The target was dihydrofolate reductase.

Target sequence: MSITLIAAISKNNVIGTEGRLPWHIPEDMKHFKTLTMGKVVLMGRKTWESIPEKFRPLPGRTNVIITRQPDYPVPTGVQTFQSTDDALKNDVMVIGGAEIYRQTIDRADRLEITYVDRVIEGDATFPAIDPSVWKEIAREDRDGLSFVTYARRQ

Starting minibinder: MEIDEWIDSKDFTDSQKKLLKKASRYHFAFLLGFENDKDLDILKEDMEEYPDKMGFSDKDKKAHDEFAEWYFEFLKKFWKKMQ

In silico complex, binder last:
Amino acid sequence: MSITLIAAISKNNVIGTEGRLPWHIPEDMKHFKTLTMGKVVLMGRKTWESIPEKFRPLPGRTNVIITRQPDYPVPTGVQTFQSTDDALKNDVMVIGGAEIYRQTIDRADRLEITYVDRVIEGDATFPAIDPSVWKEIAREDRDGLSFVTYARRQ
Amino acid sequence: MEIDEWIDSKDFTDSQKKLLKKASRYHFAFLLGFENDKDLDILKEDMEEYPDKMGFSDKDKKAHDEFAEWYFEFLKKFWKKMQ
Repeated sequence: MSITLIAAISKNNVIGTEGRLPWHIPEDMKHFKTLTMGKVVLMGRKTWESIPEKFRPLPGRTNVIITRQPDYPVPTGVQTFQSTDDALKNDVMVIGGAEIYRQTIDRADRLEITYVDRVIEGDATFPAIDPSVWKEIAREDRDGLSFVTYARRQ
Repeated sequence: MEIDEWIDSKDFTDSQKKLLKKASRYHFAFLLGFENDKDLDILKEDMEEYPDKMGFSDKDKKAHDEFAEWYFEFLKKFWKKMQ
């Protein structure tokens, strides 16, 4: 059972501007869907609201939202929690945004990072991946991007 | 980015260019929820409704409609590449 953070990170360490998907890369979109399908996906309210209403909740995935708003309206089958501590369970995929990544990385077992070889303007960044804590265990290079898996060092 | 380049090449105001770039990210996110080609119809309908939902002025709606006509075809090709 594991807690995984999945993110795409630009050359300048940006993960987005007020949303999750700052780039239009088919291979990364397919990668994200493949890794998250059938999983519990944990996200902040801003990330949830960045998903078009007609496609919320994300199909085939159990959607969990972190929000401090009491009685935040969600569709049937979606759960809300006021803190990440209450929401982190086994086999959780944390999908953003920046604050949720920051709150959860110390409890994660794996990072699934897409490095995008582009400089992007944005105000949201991914937490530092400390190499004394995180070991690269897999890498798949593509033209203009790399998929990298990190595991927590023992 | 091909999308940002397309927007920047058009005779839009700077305010409209920013607005369309934000809209492009919203419309693109639909692909996260797609299960099959029928969802393209849902995307097209939502793109047509988006300016009213967001309260765009008539001028901004015209700019978005011009963009959306091109962008829908781009997203269809993008969806095909994901298959």

All structures and changes in binding described here came from computation, and none was measured.

The first step, D46->E, lengthened a binder side chain in helix 3 that formed a salt bridge with target K54. The binder was predicted to grip about as tightly as the starting design, which remained the incumbent, the best design so far. Glutamate kept the bridge and also packed against K54, so either acid seemed to serve.

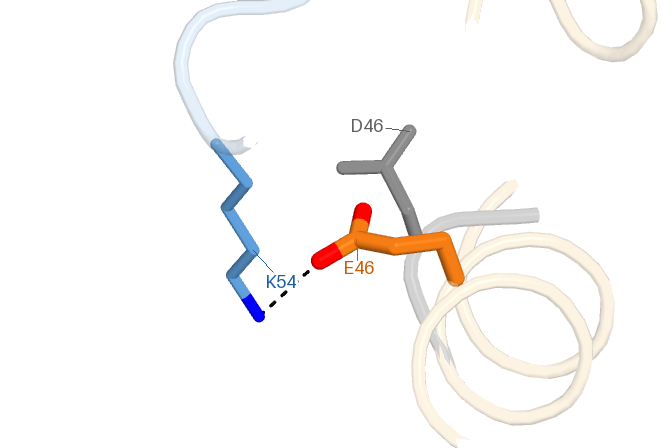
D46->E beside target K54, with the old side chain in gray, the new one in orange and the target in blue. The close-ups each come from a single predicted structure, whose polar contacts are dashed; the discussion ignores those that don't recur across predictions.

G33->E placed an acid in binder helix 2, where glycine had only grazed target F55 and P59. The predicted bond was weaker than the incumbent's. No reliable pose emerged, though a charged side chain plausibly suited this close, nonpolar spot poorly.

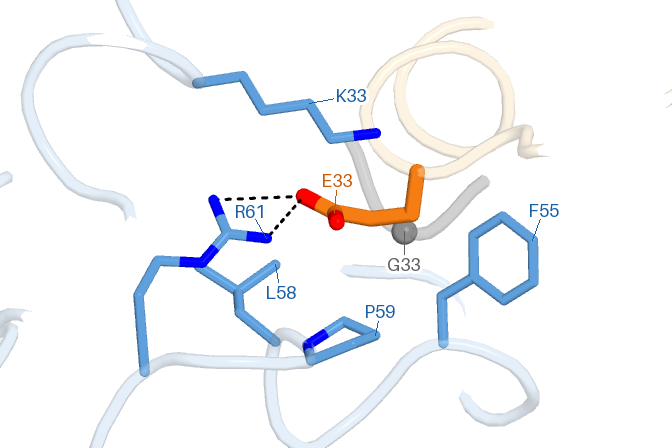
G33->E among target K33, F55, L58, P59 and R61.

E35->L/D46->S changed a binder loop residue resting on target P59 and the acid paired with target K54. Together they produced looser predicted binding. The complex could not be modelled with confidence, and although serine cannot form a salt bridge, either mutation could have been responsible.

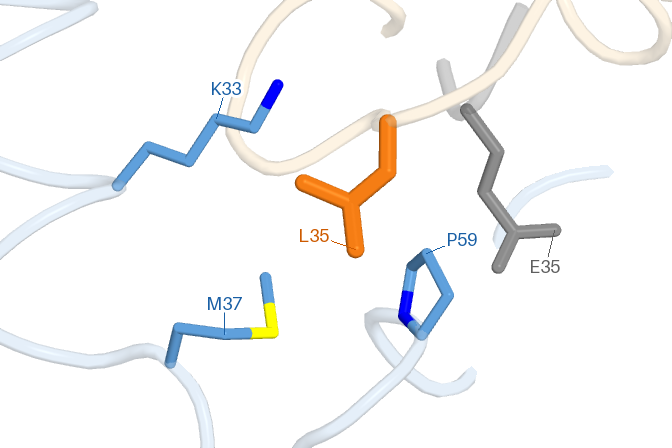
E35->L near target K33, M37 and P59.

M1->Y replaced the binder's first residue, which just brushed target R118. The mutation was computed to be affinity-neutral and was not kept. Tyrosine lay against target H24 and R118 and hydrogen-bonded to H24, but contacts from a probably mobile chain end may have been worth little.

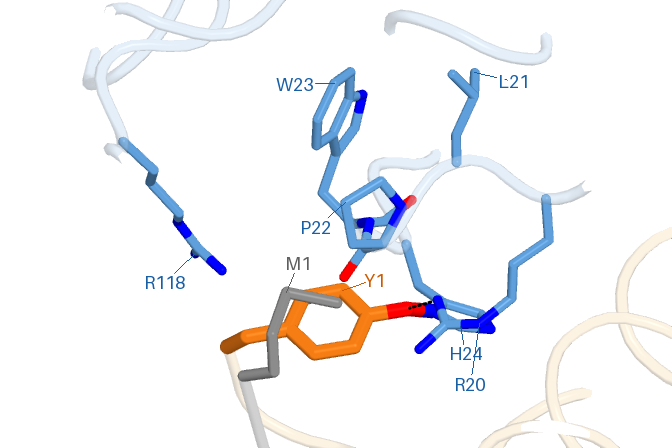
M1->Y with target R20, L21, P22, W23, H24 and R118.

F34->A removed a ring from the loop after binder helix 2, where the residue touched target F55 and made a backbone hydrogen bond to target K33. The variant was predicted to be a far stronger hit and became the incumbent. Alanine kept both contacts while the surroundings shifted. Binder Y26 reached target S50 and the backbone of E53, and binder L43 met F55. Binder A29 and F30 left target P52, and binder D46 lost its salt bridge. The ring had probably kept the neighboring helices from settling well.

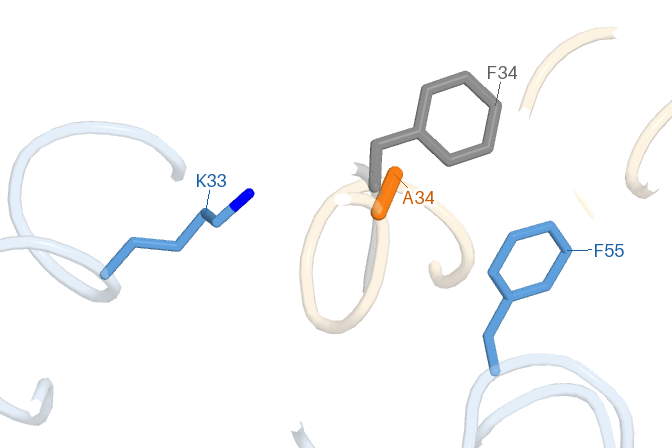
F34->A beside target K33 and F55.

F30->A trimmed a ring in binder helix 2 that leaned on target F55. With this mutation, the binder was expected to grip far more tightly than the incumbent, and it was carried forward. Alanine touched both target P52 and F55, while in binder helix 4, F74 gained target H24 and F78 gained target M29. A smaller side chain apparently let the whole binder seat better, outweighing the loss of hydrogen bonds from binder Y26 and L32 and of binder D39's contact with F55.

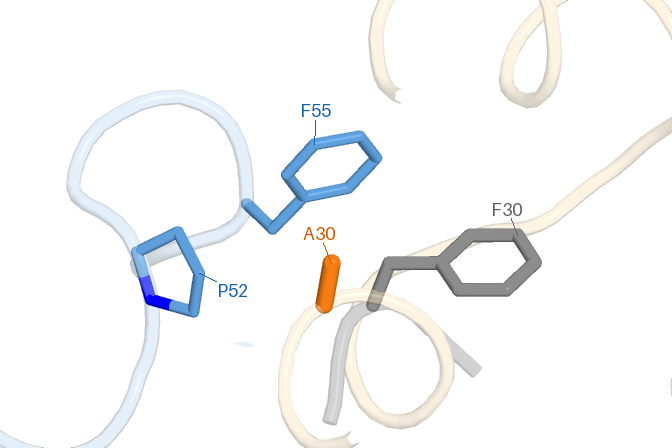
F30->A beside target P52 and F55.

F78->M altered the binder helix 4 residue that spanned target H24, I25, P26 and M29. The modelled bond was weaker than in the incumbent. Methionine retained only P26, and binder M82 lost target K30. Despite gains elsewhere, a thin, flexible chain seemed unable to cover this patch as the ring had.

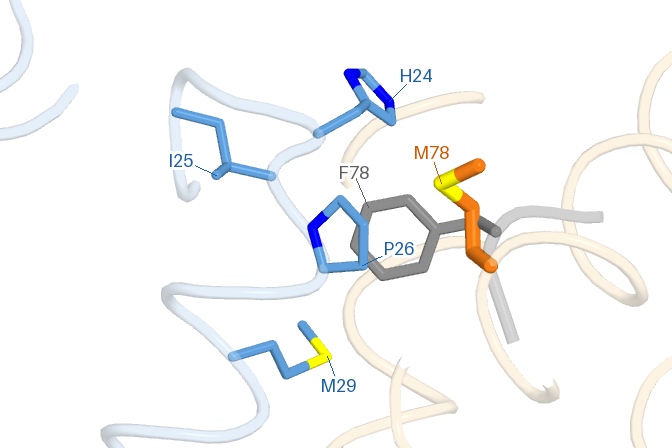
F78->M against target H24, I25, P26 and M29.

Y26->R put a positive charge in binder helix 2, where tyrosine lay on target S50 and P52. It produced equivalent predicted binding, and the incumbent stayed. Arginine kept P52 but not S50, and binder R25 came close to the like-charged target R20. Arginine's long nonpolar stem may have stood in for the ring.

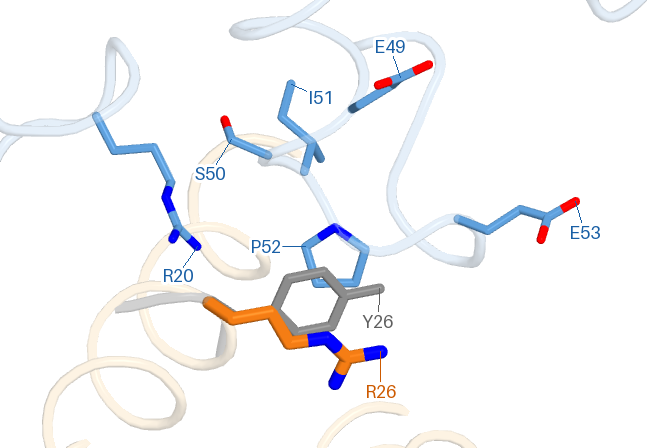
Y26->R with target R20, E49, S50, I51, P52 and E53.

L32->P replaced a leucine in binder helix 2 that nestled against target M29 and F32. This was predicted to reduce affinity. Proline kept M29 and gained a backbone hydrogen bond to target R61, but lost F32, and binder L31 lost its backbone bond to target K33. Shorter reach and strain on the helix were both likely costs.

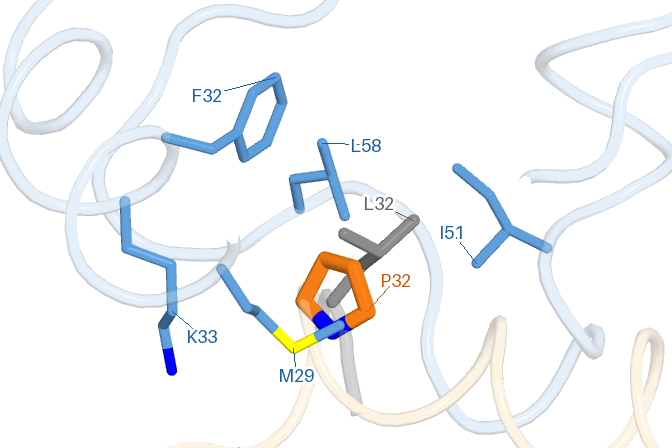
L32->P among target M29, F32, K33, I51 and L58.

F28->G stripped binder helix 2 of a side chain that contacted target H24 and M29. The variant was computed to be a comparable hit and was not adopted. Glycine hardly reached either residue, which suggested that the ring had added little overall despite lying in the interface.

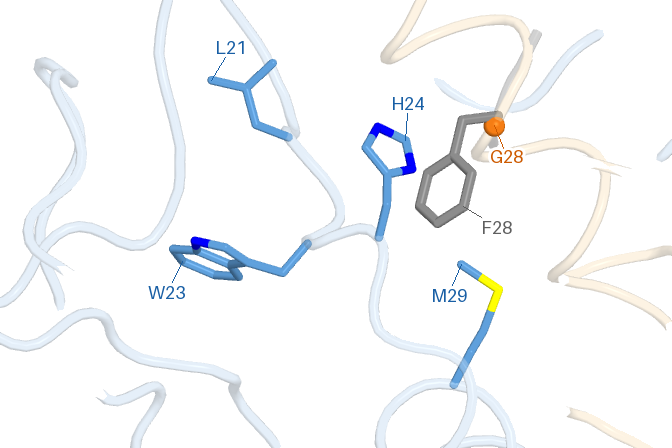
F28->G near target L21, W23, H24 and M29.

F28->E exchanged the same binder ring, over target H24 and M29, for an acid. The binder was predicted to hold on about as tightly as the incumbent, which kept its place. Glutamate touched both residues and hydrogen-bonded to H24, while binder Y71 lost its own bond to that histidine, perhaps an even trade.

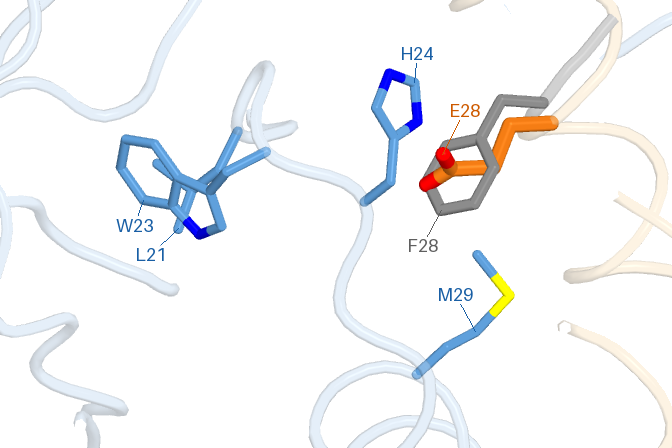
F28->E near target L21, W23, H24 and M29.

I3->P/D46->E changed a residue at the start of binder helix 1, which touched target H24, and the helix 3 acid, which by then only rested against target K54. The predicted bond was stronger, and the pair was carried forward. P3 stayed on H24 and E46 moved to target P52. Binder E2 gained a hydrogen bond to H24, binder E45 formed a salt bridge with K54, and binder L32 regained its backbone bond to target R61. These polar contacts may explain the gain, and proline is often tolerated at the start of a helix. D46->E alone had been neutral, but in a different design, so neither mutation could take sole credit.

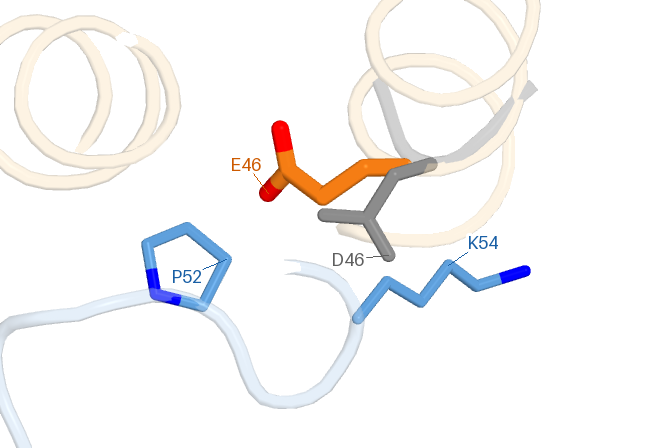
D46->E beside target P52 and K54.

The next step applied L32->P to the new incumbent, whose leucine touched target R20, M29 and F32 and bonded through the backbone to R61. It produced looser predicted binding. Proline retained all but R20, while binder M82 lost target K30. Since F32 was kept this time, distortion of the helix seemed a better explanation for both proline results.

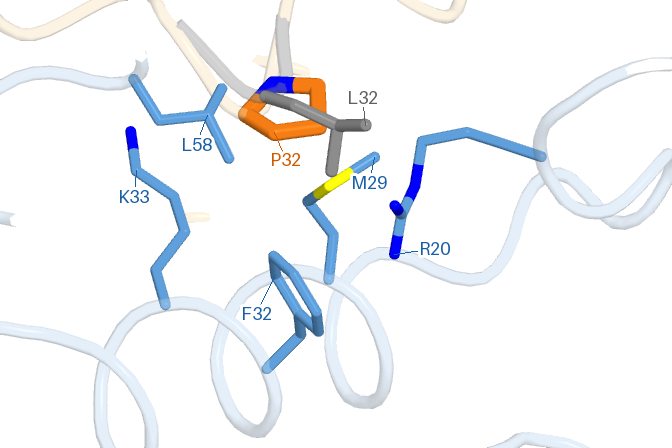
L32->P among target R20, M29, F32, K33 and L58.

G33->F added a ring to binder helix 2 where glycine skimmed target F55, L58 and P59. The mutation was predicted to reduce affinity greatly. Phenylalanine packed against target I51, F55 and L58, but binder A34 left F55, and the hydrogen bonds from binder E2 and L32 disappeared. The added bulk probably wedged the binder out of position, which would also fit the glutamate result.

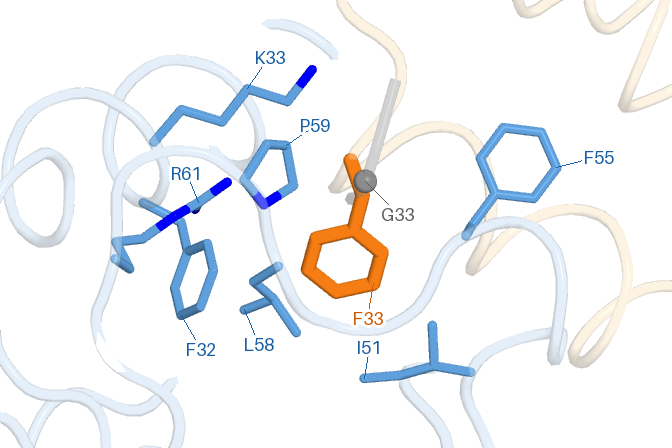
G33->F among target F32, K33, I51, F55, L58, P59 and R61.

L31->T/F78->R changed binder L31 in helix 2, which touched target M29 and made a backbone bond to K33, along with the ring covering target H24, I25, P26 and M29. The variant was modelled as a far weaker hit. Threonine kept M29 but lost the bond, and arginine reached only P26. A charge likely suited that mostly nonpolar patch poorly, though the two effects were not separated.

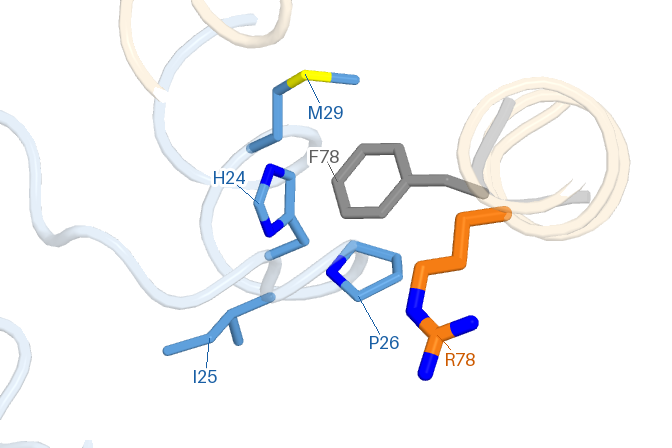
F78->R against target H24, I25, P26 and M29.

Y26->W enlarged the binder ring lying on target S50 and P52. The expected grip was about as tight as the incumbent's, so tyrosine stayed. Tryptophan added target I51, but binder L32 lost its bond to target R61 and binder L43 left target F55, possibly cancelling any benefit.

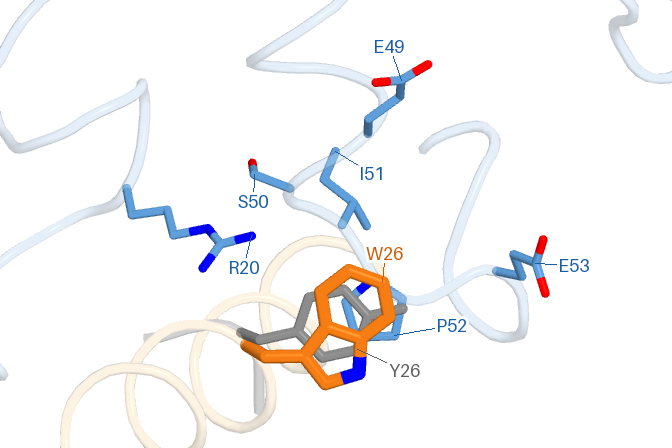
Y26->W with target R20, E49, S50, I51, P52 and E53.

L31->R/L43->Q made two binder leucines polar: L31, in contact with target M29 and K33, and L43 in helix 3, against target F55. The computed bond was weaker than in the incumbent. Both new residues kept those contacts, although binder E2 lost its bond to target H24. The contacts explained little, but holding polar groups against methionine and phenylalanine may have been costly.

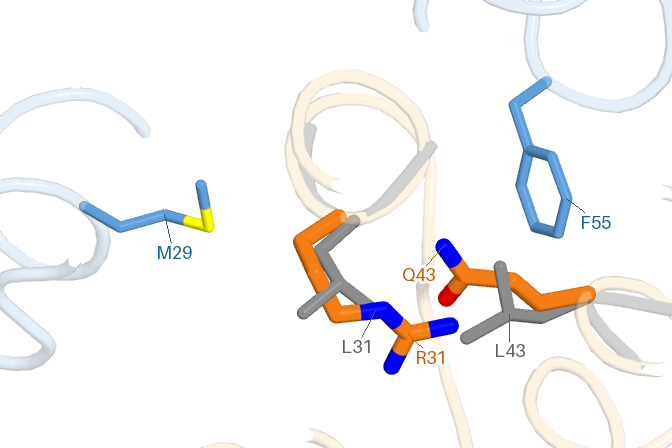
L31->R/L43->Q with target M29 and F55.

E2->W/F78->W replaced the binder acid that hydrogen-bonded to target H24 and the ring spanning target H24, I25, P26 and M29. The pair produced looser predicted binding than the incumbent. W2 rested on H24 without the hydrogen bond, while W78 kept the whole patch and added a bond to the H24 backbone. Either the loss of the acid or extra bulk at position 78 could have been the cause.

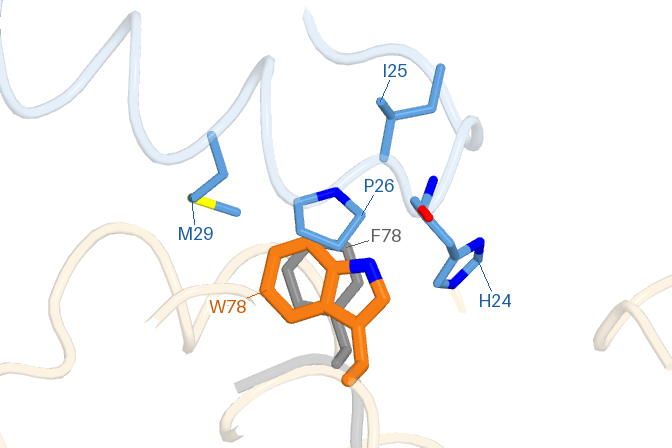
F78->W against target H24, I25, P26 and M29.

The best design overall carried I3->P/F30->A/F34->A/D46->E. It was predicted to bind far better than the start, and its interface was modelled with confidence.

Final sequence: MEPDEWIDSKDFTDSQKKLLKKASRYHFAALLGAENDKDLDILKEEMEEYPDKMGFSDKDKKAHDEFAEWYFEFLKKFWKKMQ

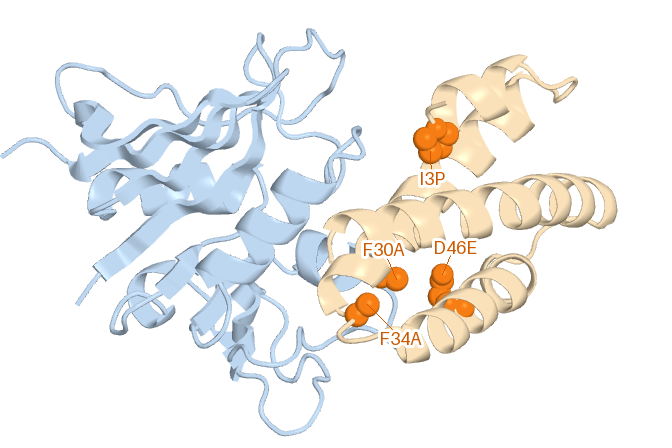
The final complex, with the target in pale blue, the binder in pale orange and the side chains that differ from the start as orange spheres.

The predictions most clearly favored small binder residues facing the target loop around P52 and F55: alanine at 30 and 34, and glycine at 33. Around these, they favored leucine at binder 31 and 32, covering target M29 and F32 with backbone hydrogen bonds to K33 and R61, and phenylalanine at binder 78 across target H24, I25, P26 and M29. Support for L31 came only from paired mutations, as did that for binder L43 on target F55 and for binder E2 and P3 at target H24. Acids at binder 45 and 49 paired with target K54 in the final model but were never varied. Binder positions 26 and 28 tolerated very different side chains.

The predictions argued against rings at binder 30 and 34, bulk or charge at 33, proline at 32 and a flexible chain at 78, and more tentatively against polar residues at 31 and 43. Against this target, they rewarded making room near F55 more than adding contacts with larger side chains.